# A minibinder on the sheet of Entamoeba invadens profilin

The surface covered by the binder was an exposed stretch of β-sheet on profilin from Entamoeba invadens, bordered by loops and helices. The binder was a 65-residue protein with three helices and a loop rich in glycine and proline after the first.

Target sequence: MSWDGYTASMIGAGKGHGGIILATNGAIMSQVGLTIQQAEATTIANAIMSGNIADFQSKGLHIGGVKYTVTRADKDEGTVFGKAGAAGVSIYKGIKVILIGYFKDASVSAGQNSDAVYKLKDYMGQSGY

Starting binder: MISEEILERYRPDAGPGPDPYDNIEYLAKRIRKAANDPDADPEETRETIADLLDSLEEVLAFLRQ

The predicted pose of the binder on its target:
């Protein structure tokens, strides 16, 4: 399965409007339905992998030039949730990847998006990712 | 979220943190910090606080279920 195939499975059936898969060093493996700049991806990967997310909480989380307010986080699990108005993102740390789900408006709930990303994290983790 | 979360109310993999009261405390602290930052741009402050309040309302709606 391609990287874009994993991303598509995460957002299928109305569970999201886009998604991103990063390697743990910040390399962009997939981006579907939204874009991320390499500098943004590197910043996210470094923060998630180190557990140092304070800058996200103070300066916001930037994806595709959009600032998301961090609304929930667990630095030890590498989990970060953000909102930008009706839009939001869910970030989960896998073994070798970082998964980011995106919803653009209230047609997808934050819980639906978060659950879809977690399920992909769990599935890929079974294969060592 | 609400129906699945109610049935599996203690599923730790559905979100960060141990309970919604910790999340409320976190959000309140973040709102106070954002409101009191003398160097922040006022429009960015307004947007940040709006996002935090939206999240707070979601947590409160969850608790009322």
């Amino acid at each position: 399965m391609s990287w874009d195939g994993y991303t598509a499975s995460m957002i299928g059936a109305g569970k999201g409007h886009g998604g991103i898969i990063l390697a743990t060093n910040g390399a962009i493996m997939s981006q579907v339905g939204l874009t991320i700049q390499q500098a943004e991806a590197t910043t996210i990967a470094n923060a998630i992998m180190s557990g140092n997310i304070a800058d996200f909480q103070s300066k916001g989380l930037h994806i595709g030039g959009v600032k998301y307010t961090v609304t929930r986080a667990d630095k030890d699990e590498g989990t970060v949730f953000g909102k930008a108005g009706a839009a939001g993102v869910s970030i989960y740390k896998g073994i070798k990847v970082i998964l980011i789900g995106y919803f653009k408006d209230a047609s997808v709930s934050a819980g639906q998006n978060s659950d879809a990303v977690y399920k992909l994290k769990d599935y890929m983790g079974q294969s060592g990712y | 979220m609400i129906s699945e979360e109610i049935l599996e109310r203690y599923r730790p993999d559905a979100g960060p943190g141990p309970d919604p009261y910790d999340n409320i405390e976190y959000l309140a602290k973040r709102i106070r910090k954002a409101a009191n930052d003398p160097d922040a741009d006022p429009e960015e402050t307004r947007e940040t606080i709006a996002d935090l309040l939206d999240s707070l309302e979601e947590v409160l709606a969850f608790l009322r279920q």

The target's strands presented threonines (T69, T71, T79), basic residues (K67, R72, K83), D74 and Y92, with Q57, G111 and S114 on neighbouring helices. All complexes were modelled, and the binding outcomes are predictions drawn from those models, not measurements. Each mutant was made from the best design so far, called the reference, and compared with it.

## Helix 3 and scattered sites elsewhere

The binder mutation D51E was predicted to impair binding. It lengthened an acidic side chain on helix 3, but neither the starting design nor the mutant could be placed reliably on the target, so no contact explained the result.

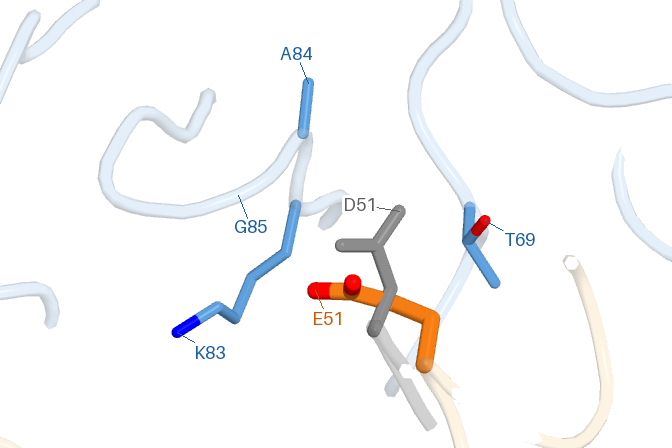
D51E near target T69, K83, A84 and G85, with the old side chain gray, the new one orange and target residues blue. Each close-up shows one of several predicted models, with close polar atoms joined by dashes; the text goes by what most predictions agree on, which may be fewer bonds.

T48L was also inferior by the score. A small polar residue on helix 3 became a larger hydrophobic one, and the binder's placement remained uncertain.

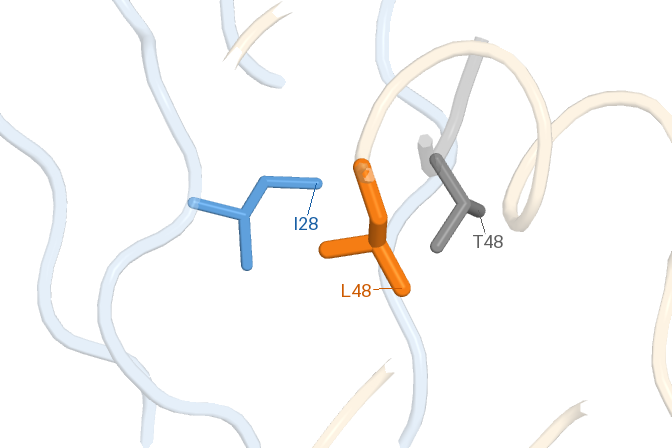
T48L near target I28, with the old binder laid onto the new pose.

Together, G17R and S55T were predicted to leave binding about the same. A positive charge in the loop and an extra methyl group on helix 3 did not settle the pose, and the starting design stayed the reference.

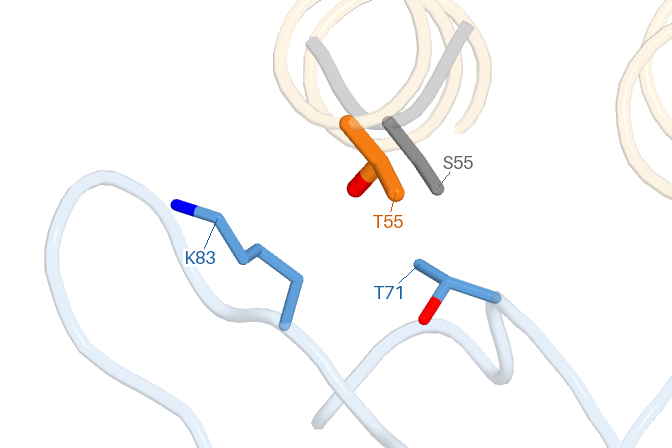
S55T beside target T71 and K83.

The mutant carrying R11Q and D51S was predicted to bind more weakly. Helices 1 and 3 each lost a charge, but without a dependable model neither loss could be tied to an interaction.

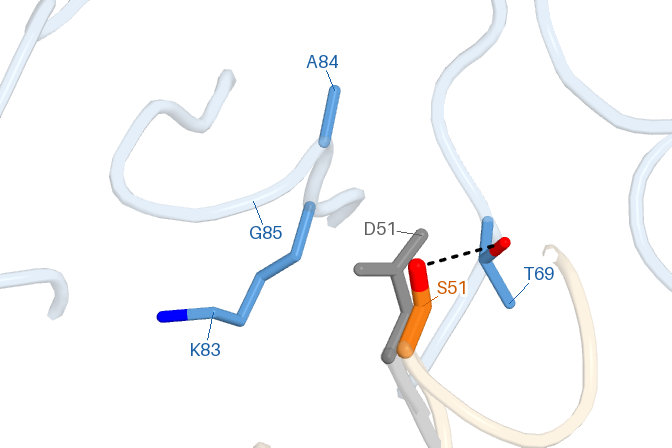
D51S with target T69, K83, A84 and G85.

G15P with R30N was predicted to be harmless but no help. This mutant did adopt a defined pose, in which binder P15 grazed target R72 and binder N30 made no lasting contact. It was not carried forward.

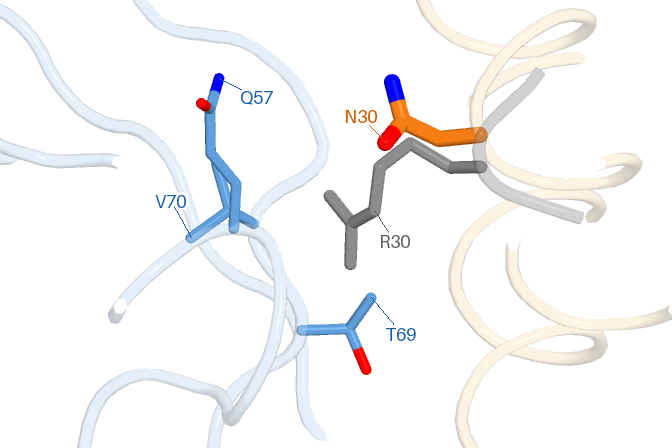
R30N near target Q57, T69 and V70.

Combining M1G and D13V made little difference to the score. The pair trimmed the first residue and replaced an acid on helix 1 with a hydrophobic group, leaving the binding mode unresolved and the reference unchanged.

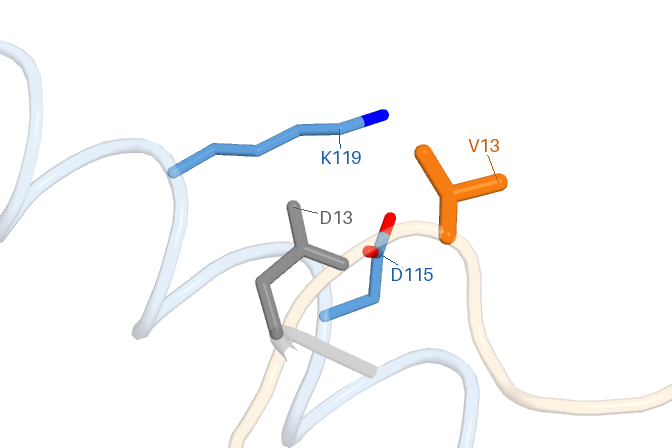
D13V near target D115 and K119, with the old binder superimposed on the new pose.

## Around target R72, K67 and T79

Y10W with E44D was predicted to improve binding, and this mutant became the reference. Unlike the starting design, it had a well-defined pose: W10 on helix 1 lay against target R72, while D44 on helix 3 just reached target K67. An indole offers a broad, electron-rich face to arginine, which may have helped locate the binder, although the two mutations were not separated.

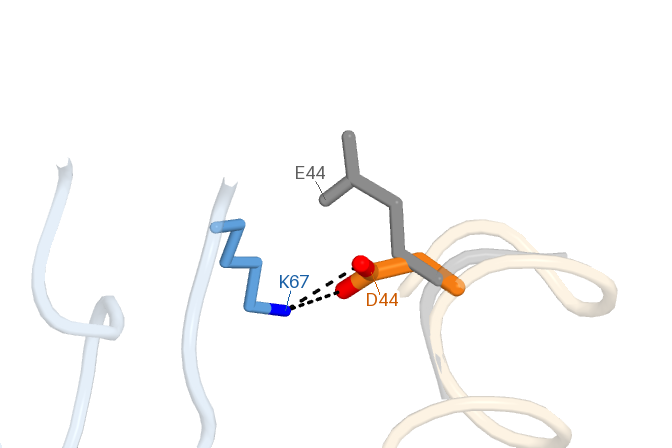
E44D beside target K67.

P16N and T48N together were predicted to be harmful. In the loop, P16 had rested on target E77 and T79, whereas N16 lay against target Y118 and hydrogen-bonded to it. Binder T48 had only brushed target K67 and T69, and N48 hydrogen-bonded to both. Elsewhere, binder Y26 and L52 gained packing, but Y26 lost its hydrogen bond to the backbone of target V70. The new interactions apparently did not repay those given up.

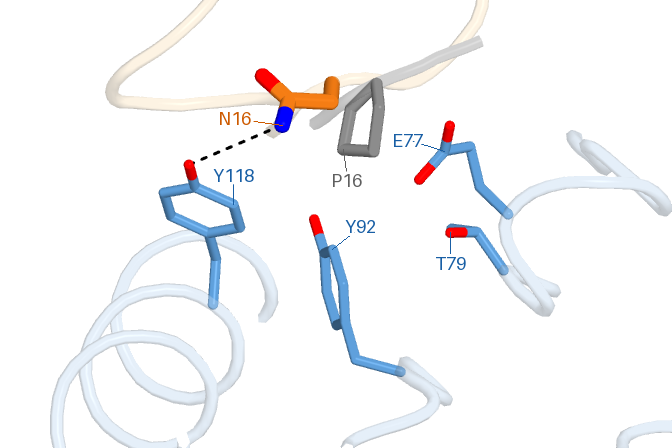
P16N among target E77, T79, Y92 and Y118.

## Helices 2 and 3 over target T69 and T71

The N23E and E58Y mutant was predicted to bind far more weakly. In the reference, binder N23 hydrogen-bonded to the backbone of target T71 and leaned on R72, while binder E58 formed a salt bridge with target K83. Glutamate lacks asparagine's hydrogen-bond donor and tyrosine lacks glutamate's charge, so either change could explain why the mutant had no reliable pose.

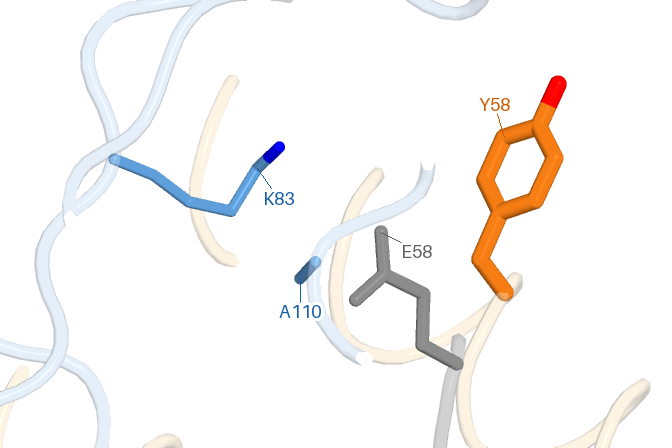
E58Y near target K83 and A110, with the mutant laid onto the reference pose.

L52I with D54S was far inferior by the score. Binder L52 had sat against target T69, and binder D54 had made only glancing contact with target K83 and G85. The mutant's placement became uncertain. Branching closer to the backbone may have spoiled the fit at position 52, but the lost negative charge near a lysine could also have mattered.

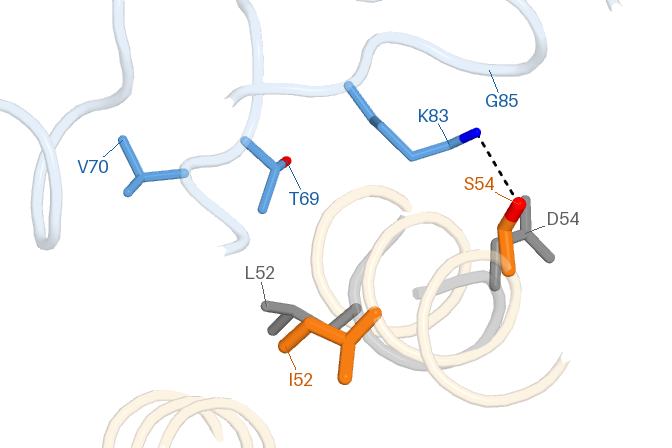
L52I and D54S with target T69, V70, K83 and G85.

On its own, L27A was predicted to impair binding severely. This helix 2 leucine had covered target T71, and cutting it to a methyl group left no settled pose. Nonpolar contact with the threonine therefore seemed important, though the leucine may also have supported the binder's fold.

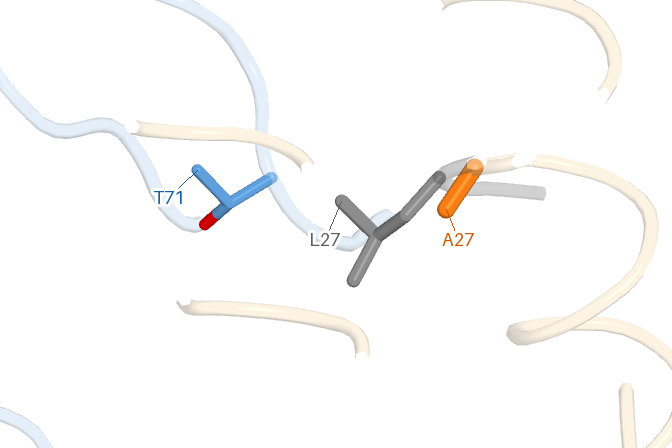
L27A beside target T71.

Y26F paired with L52F was predicted to be very harmful. Binder Y26 had contacted target T71 and hydrogen-bonded to the V70 backbone, a bond that phenylalanine's side chain cannot make. L52F put a rigid ring where leucine had met target T69. The model no longer placed the binder with confidence, and the missing hydroxyl and added bulk were both plausible causes.

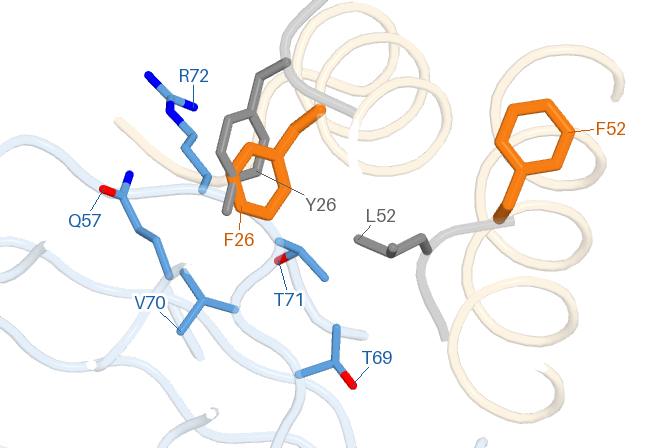
Y26F and L52F with target Q57, T69, V70, T71 and R72.

For Y26N with E58L, the prediction was again much weaker binding. Asparagine was probably too short to reproduce the contacts of Y26 with target V70 and T71, and leucine could not form the salt bridge to target K83. No dependable pose remained to distinguish these effects.

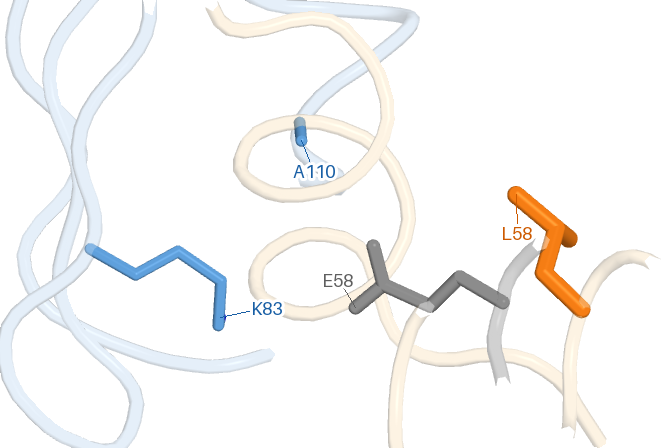
E58L near target K83 and A110, with the mutant superimposed on the reference pose.

## Helix 1 and the region of target Q57 and K67

D13I with R30N was predicted to bind more tightly, and both mutations joined the reference. Binder D13 had been close to target D115, a like charge. I13 removed that pairing while keeping the contact with target G111 and a backbone hydrogen bond to S114. Binder R30 had hydrogen-bonded to the backbone of target Q57 and V70, whereas N30 only skimmed Q57.

Relief of repulsion was a reasonable explanation, but neither mutation was isolated. Earlier pairs containing D13V or R30N had been neutral, perhaps because they were made in a design without a settled pose.

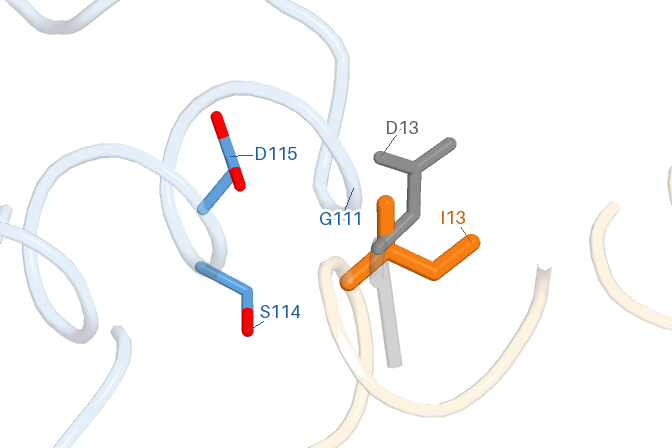
D13I with target G111, S114 and D115.

W10L was predicted to impair binding greatly. The tryptophan had lain on target R72, but leucine found no steady partner. Binder A14 also lost its packing on R72, and the loop's contacts shifted: P16 left target E77 and met Y92 and Y118, while P18 met R72. This single change suggested that position 10 needed a large aromatic surface, and that hydrophobicity alone was insufficient.

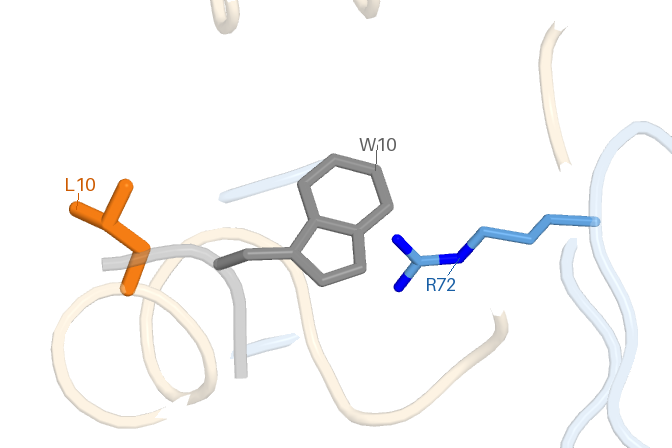
W10L beside target R72.

By the score, T48H was far inferior. In this reference, binder T48 hydrogen-bonded to target K67. Histidine instead bonded to the backbone of target Q57 and pressed against T69, while binder D51 lost its packing on target K83. Leucine, asparagine and histidine at position 48 had all appeared in poorer mutants, consistent with a preference for threonine's compact shape and hydroxyl group.

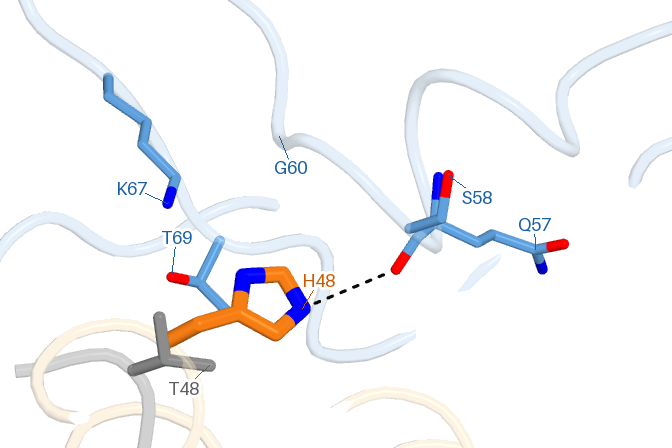
T48H among target Q57, S58, G60, K67 and T69.

R11Y was predicted to be helpful and was carried forward. Binder R11 had made no persistent target contact, and Y11 itself touched target R72 only lightly. More changed around it: binder P18 gained packing on R72, binder N23 exchanged packing on R72 for a hydrogen bond, and binder P16 reached target Y92, although I13 lost its packing on target G111. The benefit may have been indirect, with removal of a nearby positive charge letting the binder settle around R72.

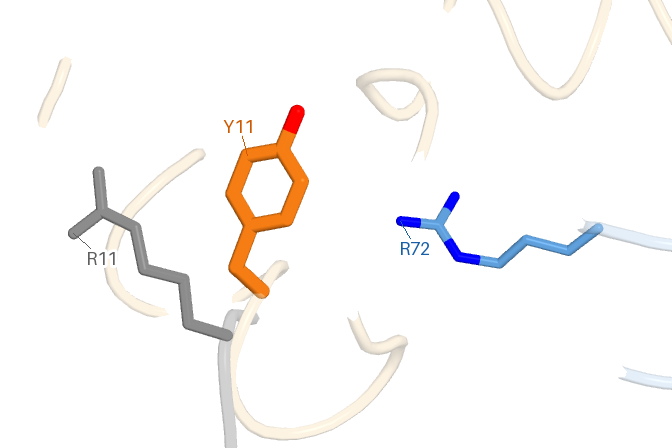
R11Y beside target R72.

The A14F mutant was predicted to bind more weakly. Alanine and phenylalanine both lay against target R72 and hydrogen-bonded to it through their backbone, so the contacts did not explain the loss. The ring may simply have been too bulky.

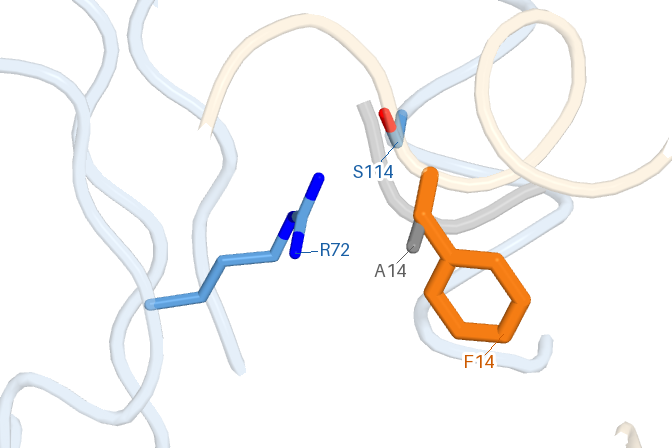
A14F with target R72 and S114.

D44L was predicted to be harmful. Binder D44 by now formed a salt bridge with target K67, which leucine replaced with simple packing. Farther away, binder I13 and P16 gained backbone hydrogen bonds, but A14 lost its packing on target R72, N23 its hydrogen bond to R72, and P16 its contact with target T79. An acid seemed to suit K67 better than a hydrophobic side chain.

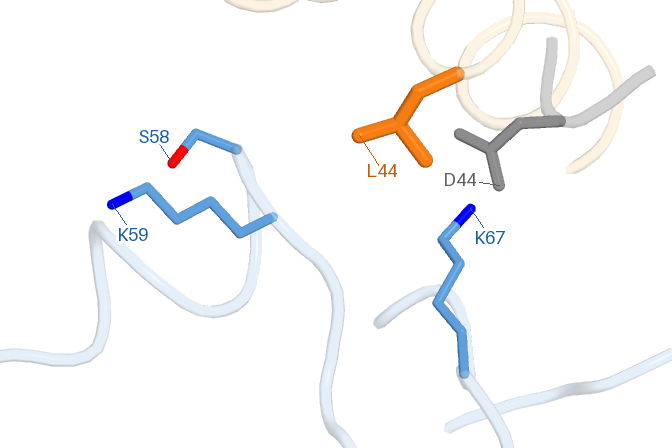
D44L near target S58, K59 and K67.

## The whole interface

The best design carried Y10W, R11Y, D13I, R30N and E44D. It was far superior to the starting design by the score, and its interface was predicted with confidence.

Final binder: MISEEILERWYPIAGPGPDPYDNIEYLAKNIRKAANDPDADPEDTRETIADLLDSLEEVLAFLRQ

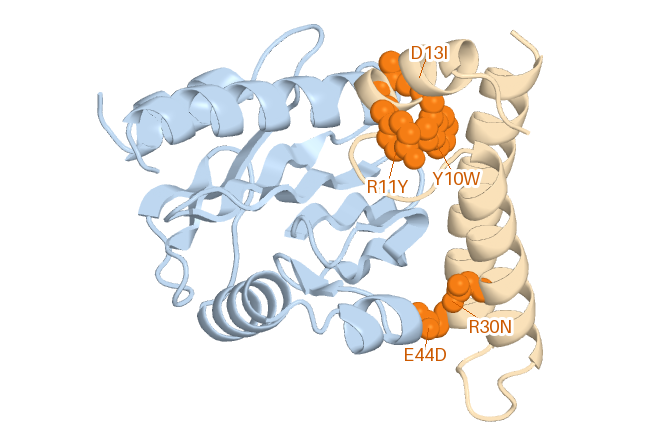
The final complex, with the target pale blue, the binder pale orange and side chains that differ from the start as orange spheres.

The predictions favored a binder that surrounded target R72. This involved tryptophan at binder position 10, a small residue at 14, asparagine at 23, and backbone hydrogen bonds from A14, G15 and P18. Beside them, binder P16 fitted against target D74, E77, T79 and Y92. Tyrosine was preferred to arginine at 11, and an uncharged residue at 13 probably avoided repulsion from target D115.

Across the sheet, the models favored leucines at binder positions 27 and 52 over target T71 and T69, with binder N23 and Y26 hydrogen-bonding to the target's backbone. Target K67 was best matched by aspartate at 44 and threonine at 48, while binder D51 engaged target T69, K83 and G85.

The single mutations argued against shrinking positions 10 or 27, enlarging 14, 48 or 51, and replacing the acid at 44 with a hydrophobic residue. Changes at 16, 23, 26, 52, 54 and 58 were also disfavored in the predictions, but only in pairs, so their individual importance remained less certain.